# An antibody Fv against the THUMP domain of ribosomal RNA large subunit methyltransferase K/L

The target domain, from Desulfotalea psychrophila: TGYRACLWSRFSSRILLKLSQFEVNSEDDLYQNSFTYDWHQHMSWKTTFAIDCTLSADATVGHSQFAALRIKDGIVDRFKEDGDERPSVKTTQPDVRFHIHVSGNEGTLYLDL

The starting Fv: VH: QVQLVQSGAEVKKPGSSVKVSCKASGGSSSSAVISWVRQAPGQGLEWMGWIKLYGGKKNYAQKFQGRVIITADESSNTAYMELNSLKSEDTAVYYCAKVEIWISYDGKEVVATGLDIWGQGTMVTVSS VL: DIVLTQTPLSLPVSLGDQASISCRSSQSLVNSDGKNLLHWYLQKPGQSPKLLIYKASNRASGVPDRFSGSGSGTDFTLKISRVEAEDLGVYFCSQSLQGYTFTFGAGTKLELK

Backbone model:
């Protein structure tokens, strides 16, 4: 496999590959960082995807569902800006799943393997 | 941590054309937006156009419309700028630079917020 | 076309001086979110330009806090609180109000007296 930064064995319940880390002072920062991220590394507009979100108690954003929505909005708007159609969200058996974790003002984006 | 590396200096005769390459590597390079900017000796900066490395959407400055061709090769993350019908006033350093993008919070407007990473420049000299 | 007028075109200084450079736009540079799409670059002799300030007042990564940008609408200022030798070169303002297009001011040469 091409994923060498994985901190978890394949036998754990979850294997996450760190993709990016950025400052988050608001939900707007999640949207901006999502919009600017290079999603084409992992998916095309034909790829179905899902976003999971976890927040630490000290996170600068307060609602995981809104945080996940902001990341999703950024993905969709980036594909549209690049001249593609909108990729579809699929909560069950997506082609690719991403995870965003926010601790304090630090957001970390992962690929869920 | 995108890096932009340009092709080497060129000497050209009037009437010919030149093609300068700009290879993007690192970070978010595969979806980068690349701008071309030139600078004649002792003069200011002049914007020429932009291209998205993914998908190839592009736009040209009006002054260069019809003489400049900007292209991209997705497989090598490389942008190219070709300038045709060269004249002595086209003597300049040609830069590629990465456009930093920003989207309005309602999603309705996308703009540039600067050229944050620049290539090293390519000197093109046009003389007989 | 949006025209940017920089003043002065040449600014002789001594090291340690405060320096102030003006950029005036032929049109307002305020976008739909109220952001001023005016940016500043420094080009040192023999080097590529380097982004200093974006969106009027935000310092780019690694730019010392002696550089500050201010202004709104059509009138903008770059200030250097204490000029150092490494600050010498040509300063350009630039606008990006329309999509990914740019225009540049003519430049201000900061040079020793």
């Amino acid at each position: 496999t091409g994923y060498r930064a994985c901190l978890w064995s394949r036998f754990s319940s979850r294997i996450l590959l760190k993709l990016s880390q950025f400052e988050v002072n608001s939900e707007d920062d999640l949207y901006q960082n999502s919009f600017t991220y290079d999603w084409h590394q992992h998916m095309s507009w034909k790829t179905t995807f899902a976003i999971d979100c976890t927040l630490s108690a000290d996170a600068t954003v307060g609602h995981s569902q809104f945080a996940a929505l902001r990341i999703k909005d950024g993905i969709v708007d980036r594909f549209k800006e690049d001249g593609d159609e909108r990729p579809s969200v699929k909560t069950t058996q997506p082609d690719v799943r991403f995870h965003i974790h926010v601790s304090g003002n630090e957001g970390t984006l992962y690929l869920d393997l | 941590q995108v890096q932009l590396v340009q092709s080497g200096a060129e000497v050209k005769k009037p009437g010919s054309s030149v093609k300068v390459s700009c290879k993007a590597s690192g970070g978010s390079s595969s979806s980068a937006v690349i701008s071309w900017v030139r600078q004649a000796p002792g003069q200011g900066l002049e914007w020429m156009g932009w291209i998205k490395l993914y998908g190839g959407k592009k736009n040209y400055a009006q002054k260069f419309q019809g003489r400049v061709i900007i292209t991209a090769d997705e497989s090598s993350n490389t942008a190219y700028m070709e300038l045709n019908s060269l004249k002595s006033e086209d003597t300049a350093v040609y830069y590629c630079a990465k456009v930093e993008i920003w989207i309005s919070y309602d999603g309705k407007e996308v703009v540039a917020t600067g050229l944050d990473i620049w290539g090293q420049g390519t000197m093109v000299t046009v003389s007989s | 076309d949006i025209v940017l007028t920089q003043t002065p075109l040449s600014l002789p200084v001594s090291l340690g001086d405060q320096a102030s450079i003006s950029c005036r736009s032929s049109q307002s540079l305020v976008n739909s979110d109220g952001k001023n799409l005016l940016h500043w670059y420094l080009q040192k002799p023999g080097q590529s330009p380097k982004l200093l300030i974006y969106k009027a007042s935000n310092r780019a990564s690694g730019v010392p806090d002696r550089f500050s940008g201010s202004g709104s609408g059509t009138d903008f200022t770059l200030k250097i609180s204490r000029v150092e030798a490494e600050d010498l070169g040509v300063y350009f303002c630039s606008q990006s109000l329309q999509g990914y297009t740019f225009t540049f001011g003519a430049g201000t040469k900061l040079e020793l007296k």

Binder residues carry HC (heavy chain) or LC (light chain), and all others belong to the target. Numbering is sequential along each chain. Every structure here is a model, and every binding outcome is a prediction drawn from those models.

The site is mostly helical. One stretch presents Asp28, Tyr31, Gln32 and Phe35, with Asp38 and His40 just beyond. Another presents Arg70, Asp77 and Arg78, and runs into an acidic edge of Glu81, Asp82 and Asp84.

## The CDR loops across the site

The first candidate has histidine in place of HC Ile101, threonine in place of HC Ser104 and arginine in place of HC Gly107. The isoleucine rests against Phe35 and Arg78, while the other two graze Tyr31, the glycine also Asp77. The combination is predicted to diminish binding. No reliable pose emerges, so the cause is unclear.

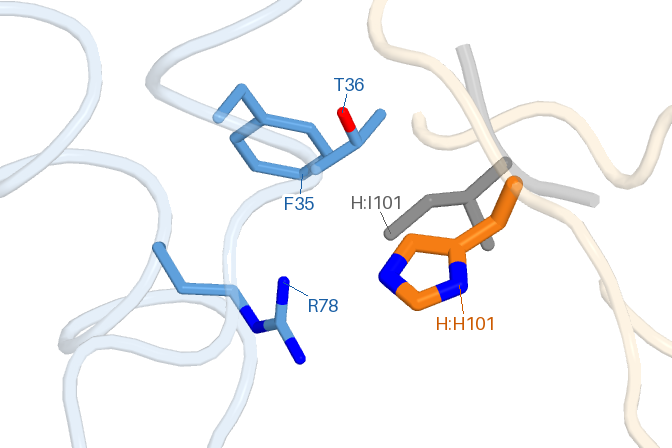
Histidine in place of HC Ile101 near Phe35, Thr36 and Arg78, with the old side chain gray, the new one orange and target residues blue. In every panel, a dashed line is a polar contact in that particular model; only those that persist from model to model count as bonds in the text.

Next come asparagine in place of HC Ser28, leucine in place of HC Ser31 and aspartate in place of LC Tyr100. HC Ser28 brushes Asp38, HC Ser31 hydrogen-bonds to Asp38 and Arg78, and the tyrosine to Glu81. This candidate is predicted to bind far more weakly. Its placement is uncertain, but leucine lacks a hydroxyl and aspartate could repel Glu81.

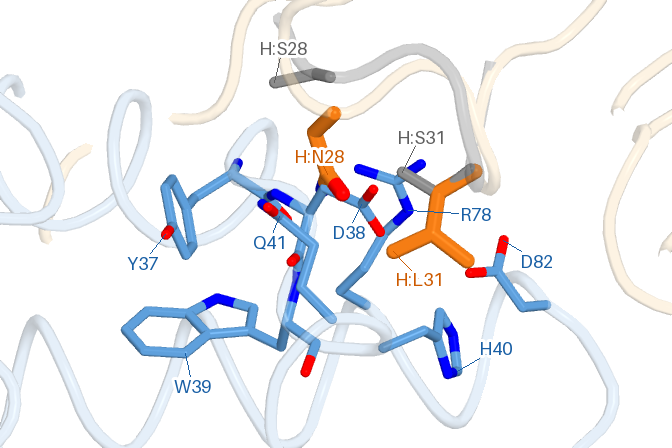
Leucine at HC 31 and asparagine at HC 28, laid onto the earlier pose near Asp38, His40 and Arg78.

Another candidate takes lysine in place of HC Ser30, histidine in place of HC Lys52 and tyrosine in place of HC Ile103. The serine hydrogen-bonds to Asp38, HC Lys52 pairs with Glu81 and Asp82, and the isoleucine contacts Tyr31, Gln32, Phe35 and Asp77. It underperforms badly in silico, without a dependable pose. Losing the charge at HC 52 may contribute.

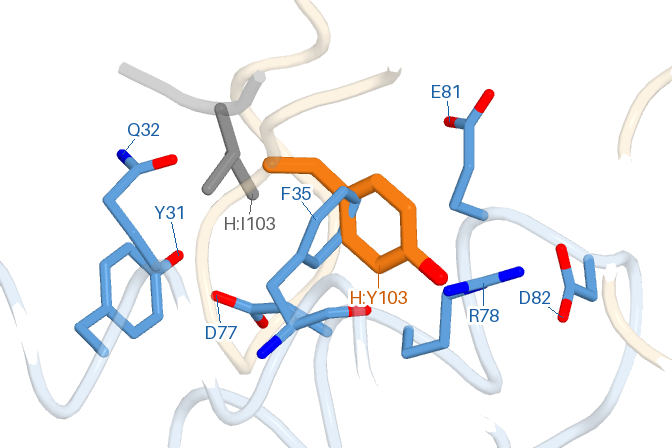
Tyrosine at HC 103, laid onto the earlier pose near Tyr31, Gln32, Phe35 and Asp77.

Tryptophan in place of HC Tyr54 comes with threonine in place of HC Ile101. The tyrosine lies against His40 and Asp82 and hydrogen-bonds to Asp84, while the isoleucine covers Phe35 and Arg78. The pair is computed to be strongly unfavorable. The complex cannot be placed with confidence, though threonine would plausibly offer Phe35 less nonpolar surface.

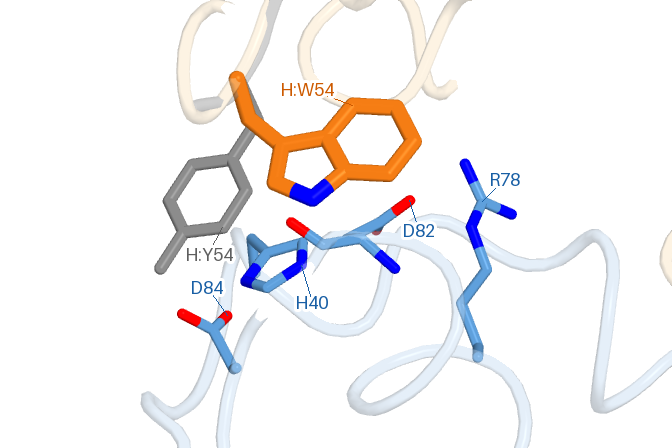
Tryptophan at HC 54, laid onto the earlier pose near His40, Asp82 and Asp84.

Lysine in place of HC Gly55, which has no lasting contact, is joined by phenylalanine in place of both HC Trp102 and HC Ile103. The tryptophan leans on Gln32, and the isoleucine sits against Tyr31, Phe35 and Asp77. Predicted binding falls sharply, and the pose is unresolved. Both candidates with an aromatic ring at HC 103 have fared poorly, though each carries other swaps.

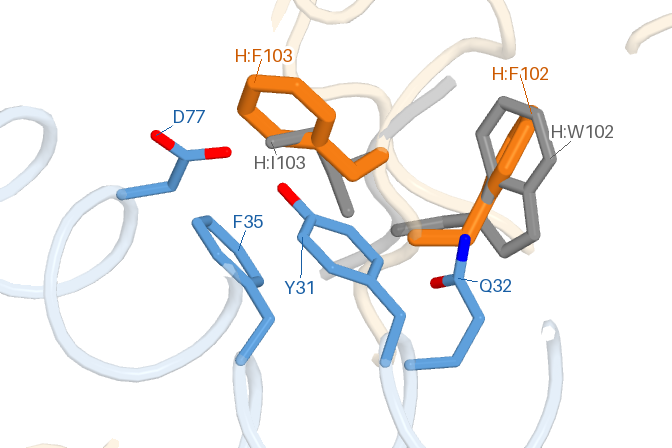
Phenylalanines at HC 102 and HC 103, with Tyr31, Gln32, Phe35 and Asp77.

A lone swap puts tyrosine in place of HC Ser104, which only skims Tyr31. It is predicted to diminish binding greatly, leaving no trustworthy pose. With so little contact to lose, the bulky ring may be disturbing the loop itself.

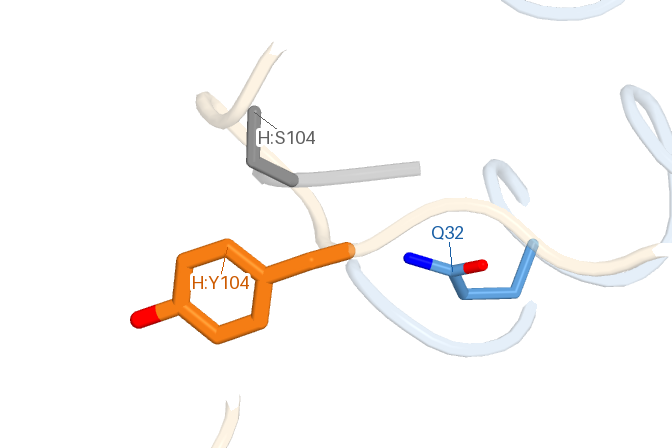
Tyrosine in place of HC Ser104, with Gln32.

## CDR-H2, the acidic edge and the Arg78 region

Lysine in place of HC Gly55, the glycine with no steady partner, now appears by itself. It is predicted to boost binding and becomes the best design so far. The lysine forms a salt bridge with Asp84 and a hydrogen bond to the Gly83 backbone, although HC Lys52 loses its bridge to Asp82. A long, positive side chain probably suits this acidic loop. The earlier loss with this lysine therefore points to the accompanying phenylalanines.

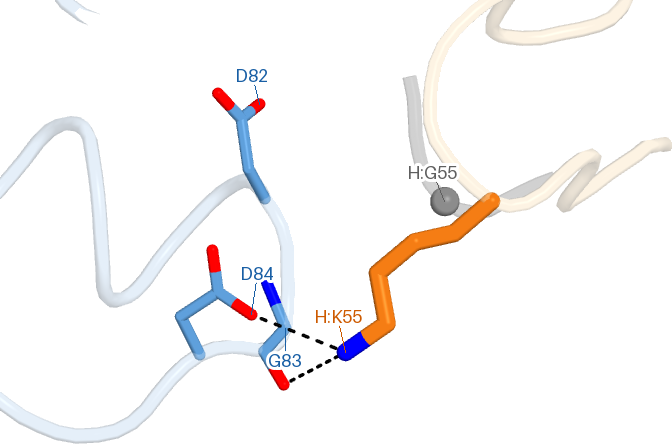
Lysine in place of HC Gly55, with Asp82, Gly83 and Asp84.

On that background come threonine in place of HC Ser31, which hydrogen-bonds to Asp38 and Arg78, and phenylalanine in place of HC Ile101, which touches Phe35 and Arg78. The candidate outperforms the best design so far in silico, and both swaps carry forward. Threonine keeps the side-chain hydrogen bonds and adds packing against Asp38 and His40, while phenylalanine keeps the isoleucine's partners. The backbone bond from HC 31 to Arg78 goes, as do an HC Ser30 bond to Asp38 and the HC Ile103 contact with Asp77. Fuller packing may outweigh these losses, but neither swap can be credited alone.

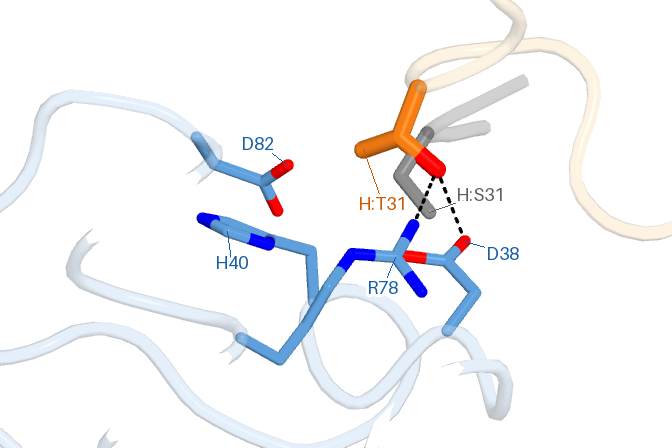
Threonine in place of HC Ser31, with Asp38, His40, Arg78 and Asp82.

The next swap is arginine in place of HC Tyr54, whose contacts are His40, Asp82 and Asp84. This candidate is predicted to bind more weakly. Arginine hydrogen-bonds to His40 and forms a salt bridge with Asp84, and HC Thr31 now meets Asp82 instead. These reasonable contacts do not explain the drop.

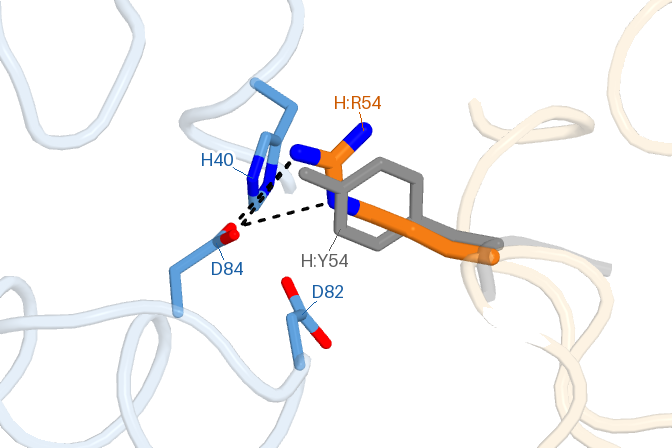
Arginine in place of HC Tyr54, with His40, Asp82 and Asp84.

## CDR-H3 and its neighboring loops

Proline in place of HC Tyr105 is paired with glutamate in place of LC Asp33. The tyrosine touches Asp28 and Gln32 and bonds to Arg70 through its backbone, while the aspartate grazes Gln32. The result is computed to be unfavorable. Proline keeps the Asp28 and Arg70 contacts, but neither new residue holds on to Gln32, which may be the cost.

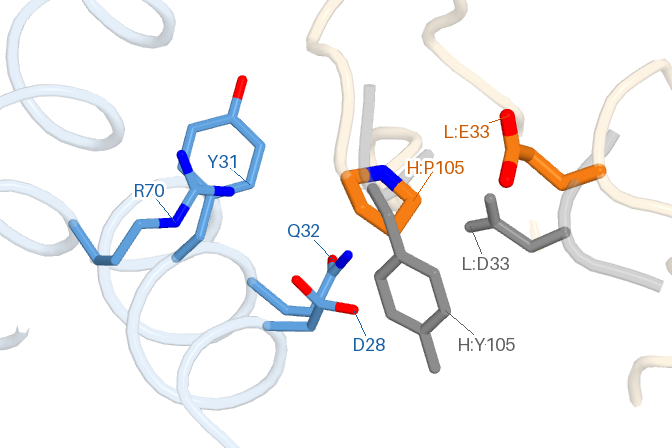
Proline at HC 105 and glutamate at LC 33, with Asp28, Tyr31, Gln32 and Arg70.

Asparagine in place of HC Ser104 changes a residue that lightly touches Tyr31 and Gln32. Much weaker binding is predicted. Asparagine finds no steady partner, and although HC Ser30 regains its bond to Asp38, HC Tyr105 loses its backbone bond to Arg70. The serine may matter mainly for loop shape.

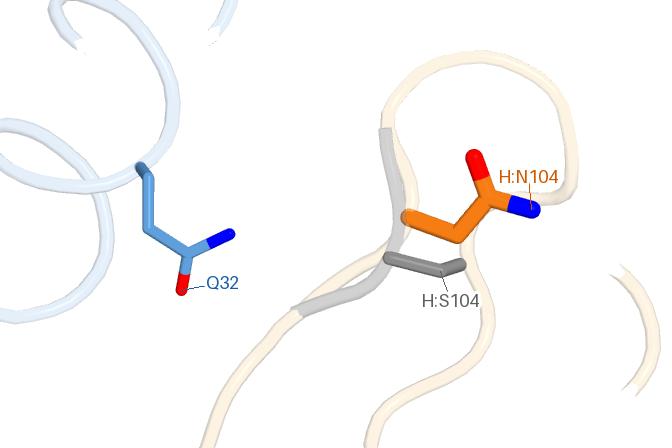
Asparagine in place of HC Ser104, with Gln32.

Arginine in place of HC Tyr54, the residue beside His40, Asp82 and Asp84, returns with threonine in place of HC Val33, which has no regular target contact. This candidate underperforms by a wide margin in silico. Arginine still bridges to Asp84, but HC Lys52 loses the Glu81 backbone and HC Phe101 leaves Phe35 and Arg78. Threonine stays off the target, yet the loss exceeds that of arginine alone, so the valine may support neighboring loops.

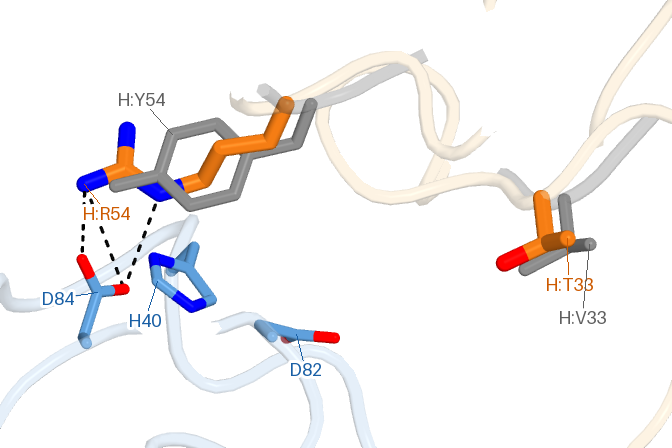
Arginine at HC 54 and threonine at HC 33, with His40, Asp82 and Asp84.

Valine in place of HC Ile103, which lies against Tyr31, Gln32 and Phe35, comes with serine in place of LC Asp33, at the fringe of Gln32. Together they are predicted to diminish binding severely. Valine keeps the backbone bond to Gln32 but no longer packs against it, serine makes no steady contact, and HC Phe101 again leaves its partners. Thinner coverage of Gln32 may loosen the whole loop.

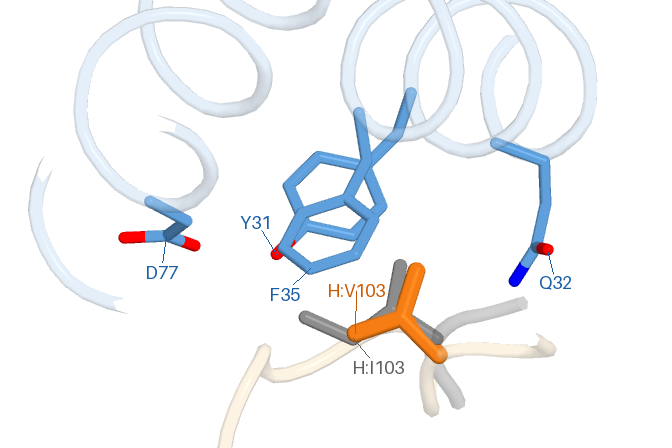
Valine in place of HC Ile103, with Tyr31, Gln32, Phe35 and Asp77.

Tyrosine in place of HC Ser104, still just skimming Tyr31 and Gln32, is now tried on the best design so far. It is computed to be highly unfavorable. The ring only brushes Gln32. HC Tyr105 shifts from Asp28 onto Tyr31 and Arg70, losing its backbone bond, and HC Phe101 loses Arg78. Extra bulk here apparently displaces the neighbors.

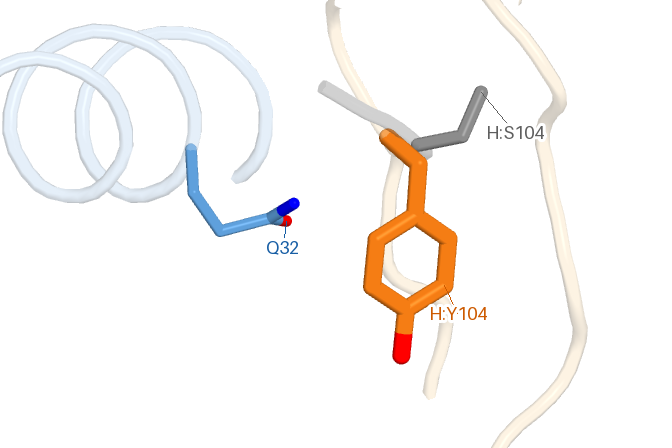
Tyrosine in place of HC Ser104, shown with Gln32.

Another candidate combines arginine in place of HC Tyr54, proline in place of HC Ile103 and lysine in place of HC Tyr105. The old residues contact, respectively, His40, Asp82 and Asp84; Tyr31, Gln32 and Phe35; and Asp28, Gln32 and Arg70. It is predicted to bind more tightly, and all three swaps are kept. Arginine again engages His40 and Asp84, proline preserves the isoleucine's contacts, and lysine retains Asp28 and the backbone bond to Arg70. LC Asp33 gains a hydrogen bond to Gln32, and HC Thr31 reaches Asp82. Proline may stiffen the loop and lysine may complement Asp28, but neither is tested alone. Since arginine by itself is computed to be unfavorable, the gain seems to need one or both.

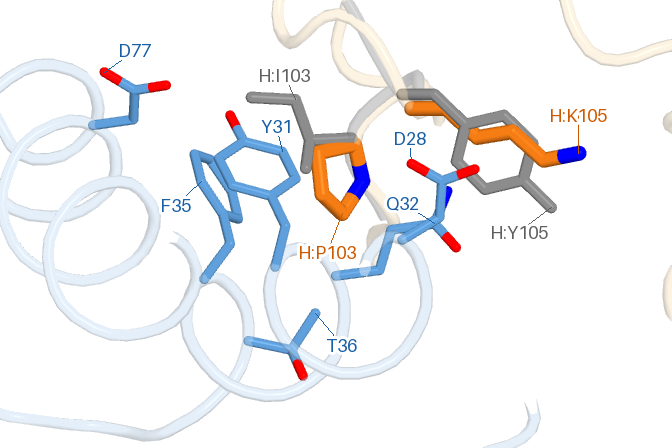
Proline at HC 103 and lysine at HC 105, with Asp28, Tyr31, Gln32 and Phe35.

## The whole interface

That candidate is the best overall, with a confidently modeled interface and far tighter predicted binding than the start. Its swaps leave HC Thr31, HC Arg54, HC Lys55, HC Phe101, HC Pro103 and HC Lys105.

The final sequence: VH: QVQLVQSGAEVKKPGSSVKVSCKASGGSSSTAVISWVRQAPGQGLEWMGWIKLRKGKKNYAQKFQGRVIITADESSNTAYMELNSLKSEDTAVYYCAKVEFWPSKDGKEVVATGLDIWGQGTMVTVSS VL: DIVLTQTPLSLPVSLGDQASISCRSSQSLVNSDGKNLLHWYLQKPGQSPKLLIYKASNRASGVPDRFSGSGSGTDFTLKISRVEAEDLGVYFCSQSLQGYTFTFGAGTKLELK

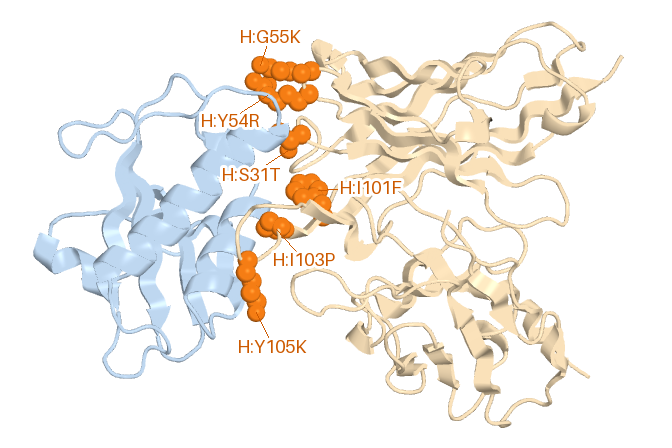
The final complex, with the target pale blue, the binder pale orange and the changed side chains as orange spheres.

The predictions favor positive side chains along the acidic edge: HC Lys52 at Glu81 and, most clearly, HC Lys55 at Asp84. Arginine at HC 54 is favored only alongside the swaps at HC 103 and HC 105. Hydrogen bonds come from a small hydroxyl-bearing residue at HC 31 to Asp38 and Arg78, and from LC Tyr100 to Glu81.

On the helical face, the models favor nonpolar cover for Phe35 from HC Phe101, HC Val110 and proline or isoleucine at HC 103. Gln32 is best kept engaged by HC Trp102, HC 103 and LC Asp33, with the HC 105 backbone holding Arg70.

The predictions argue against anything larger than serine at HC 104 and against threonine at HC 33. More tentatively, because they appear only in combinations, they disfavor polar residues at HC 101 and aromatic rings or valine at HC 103.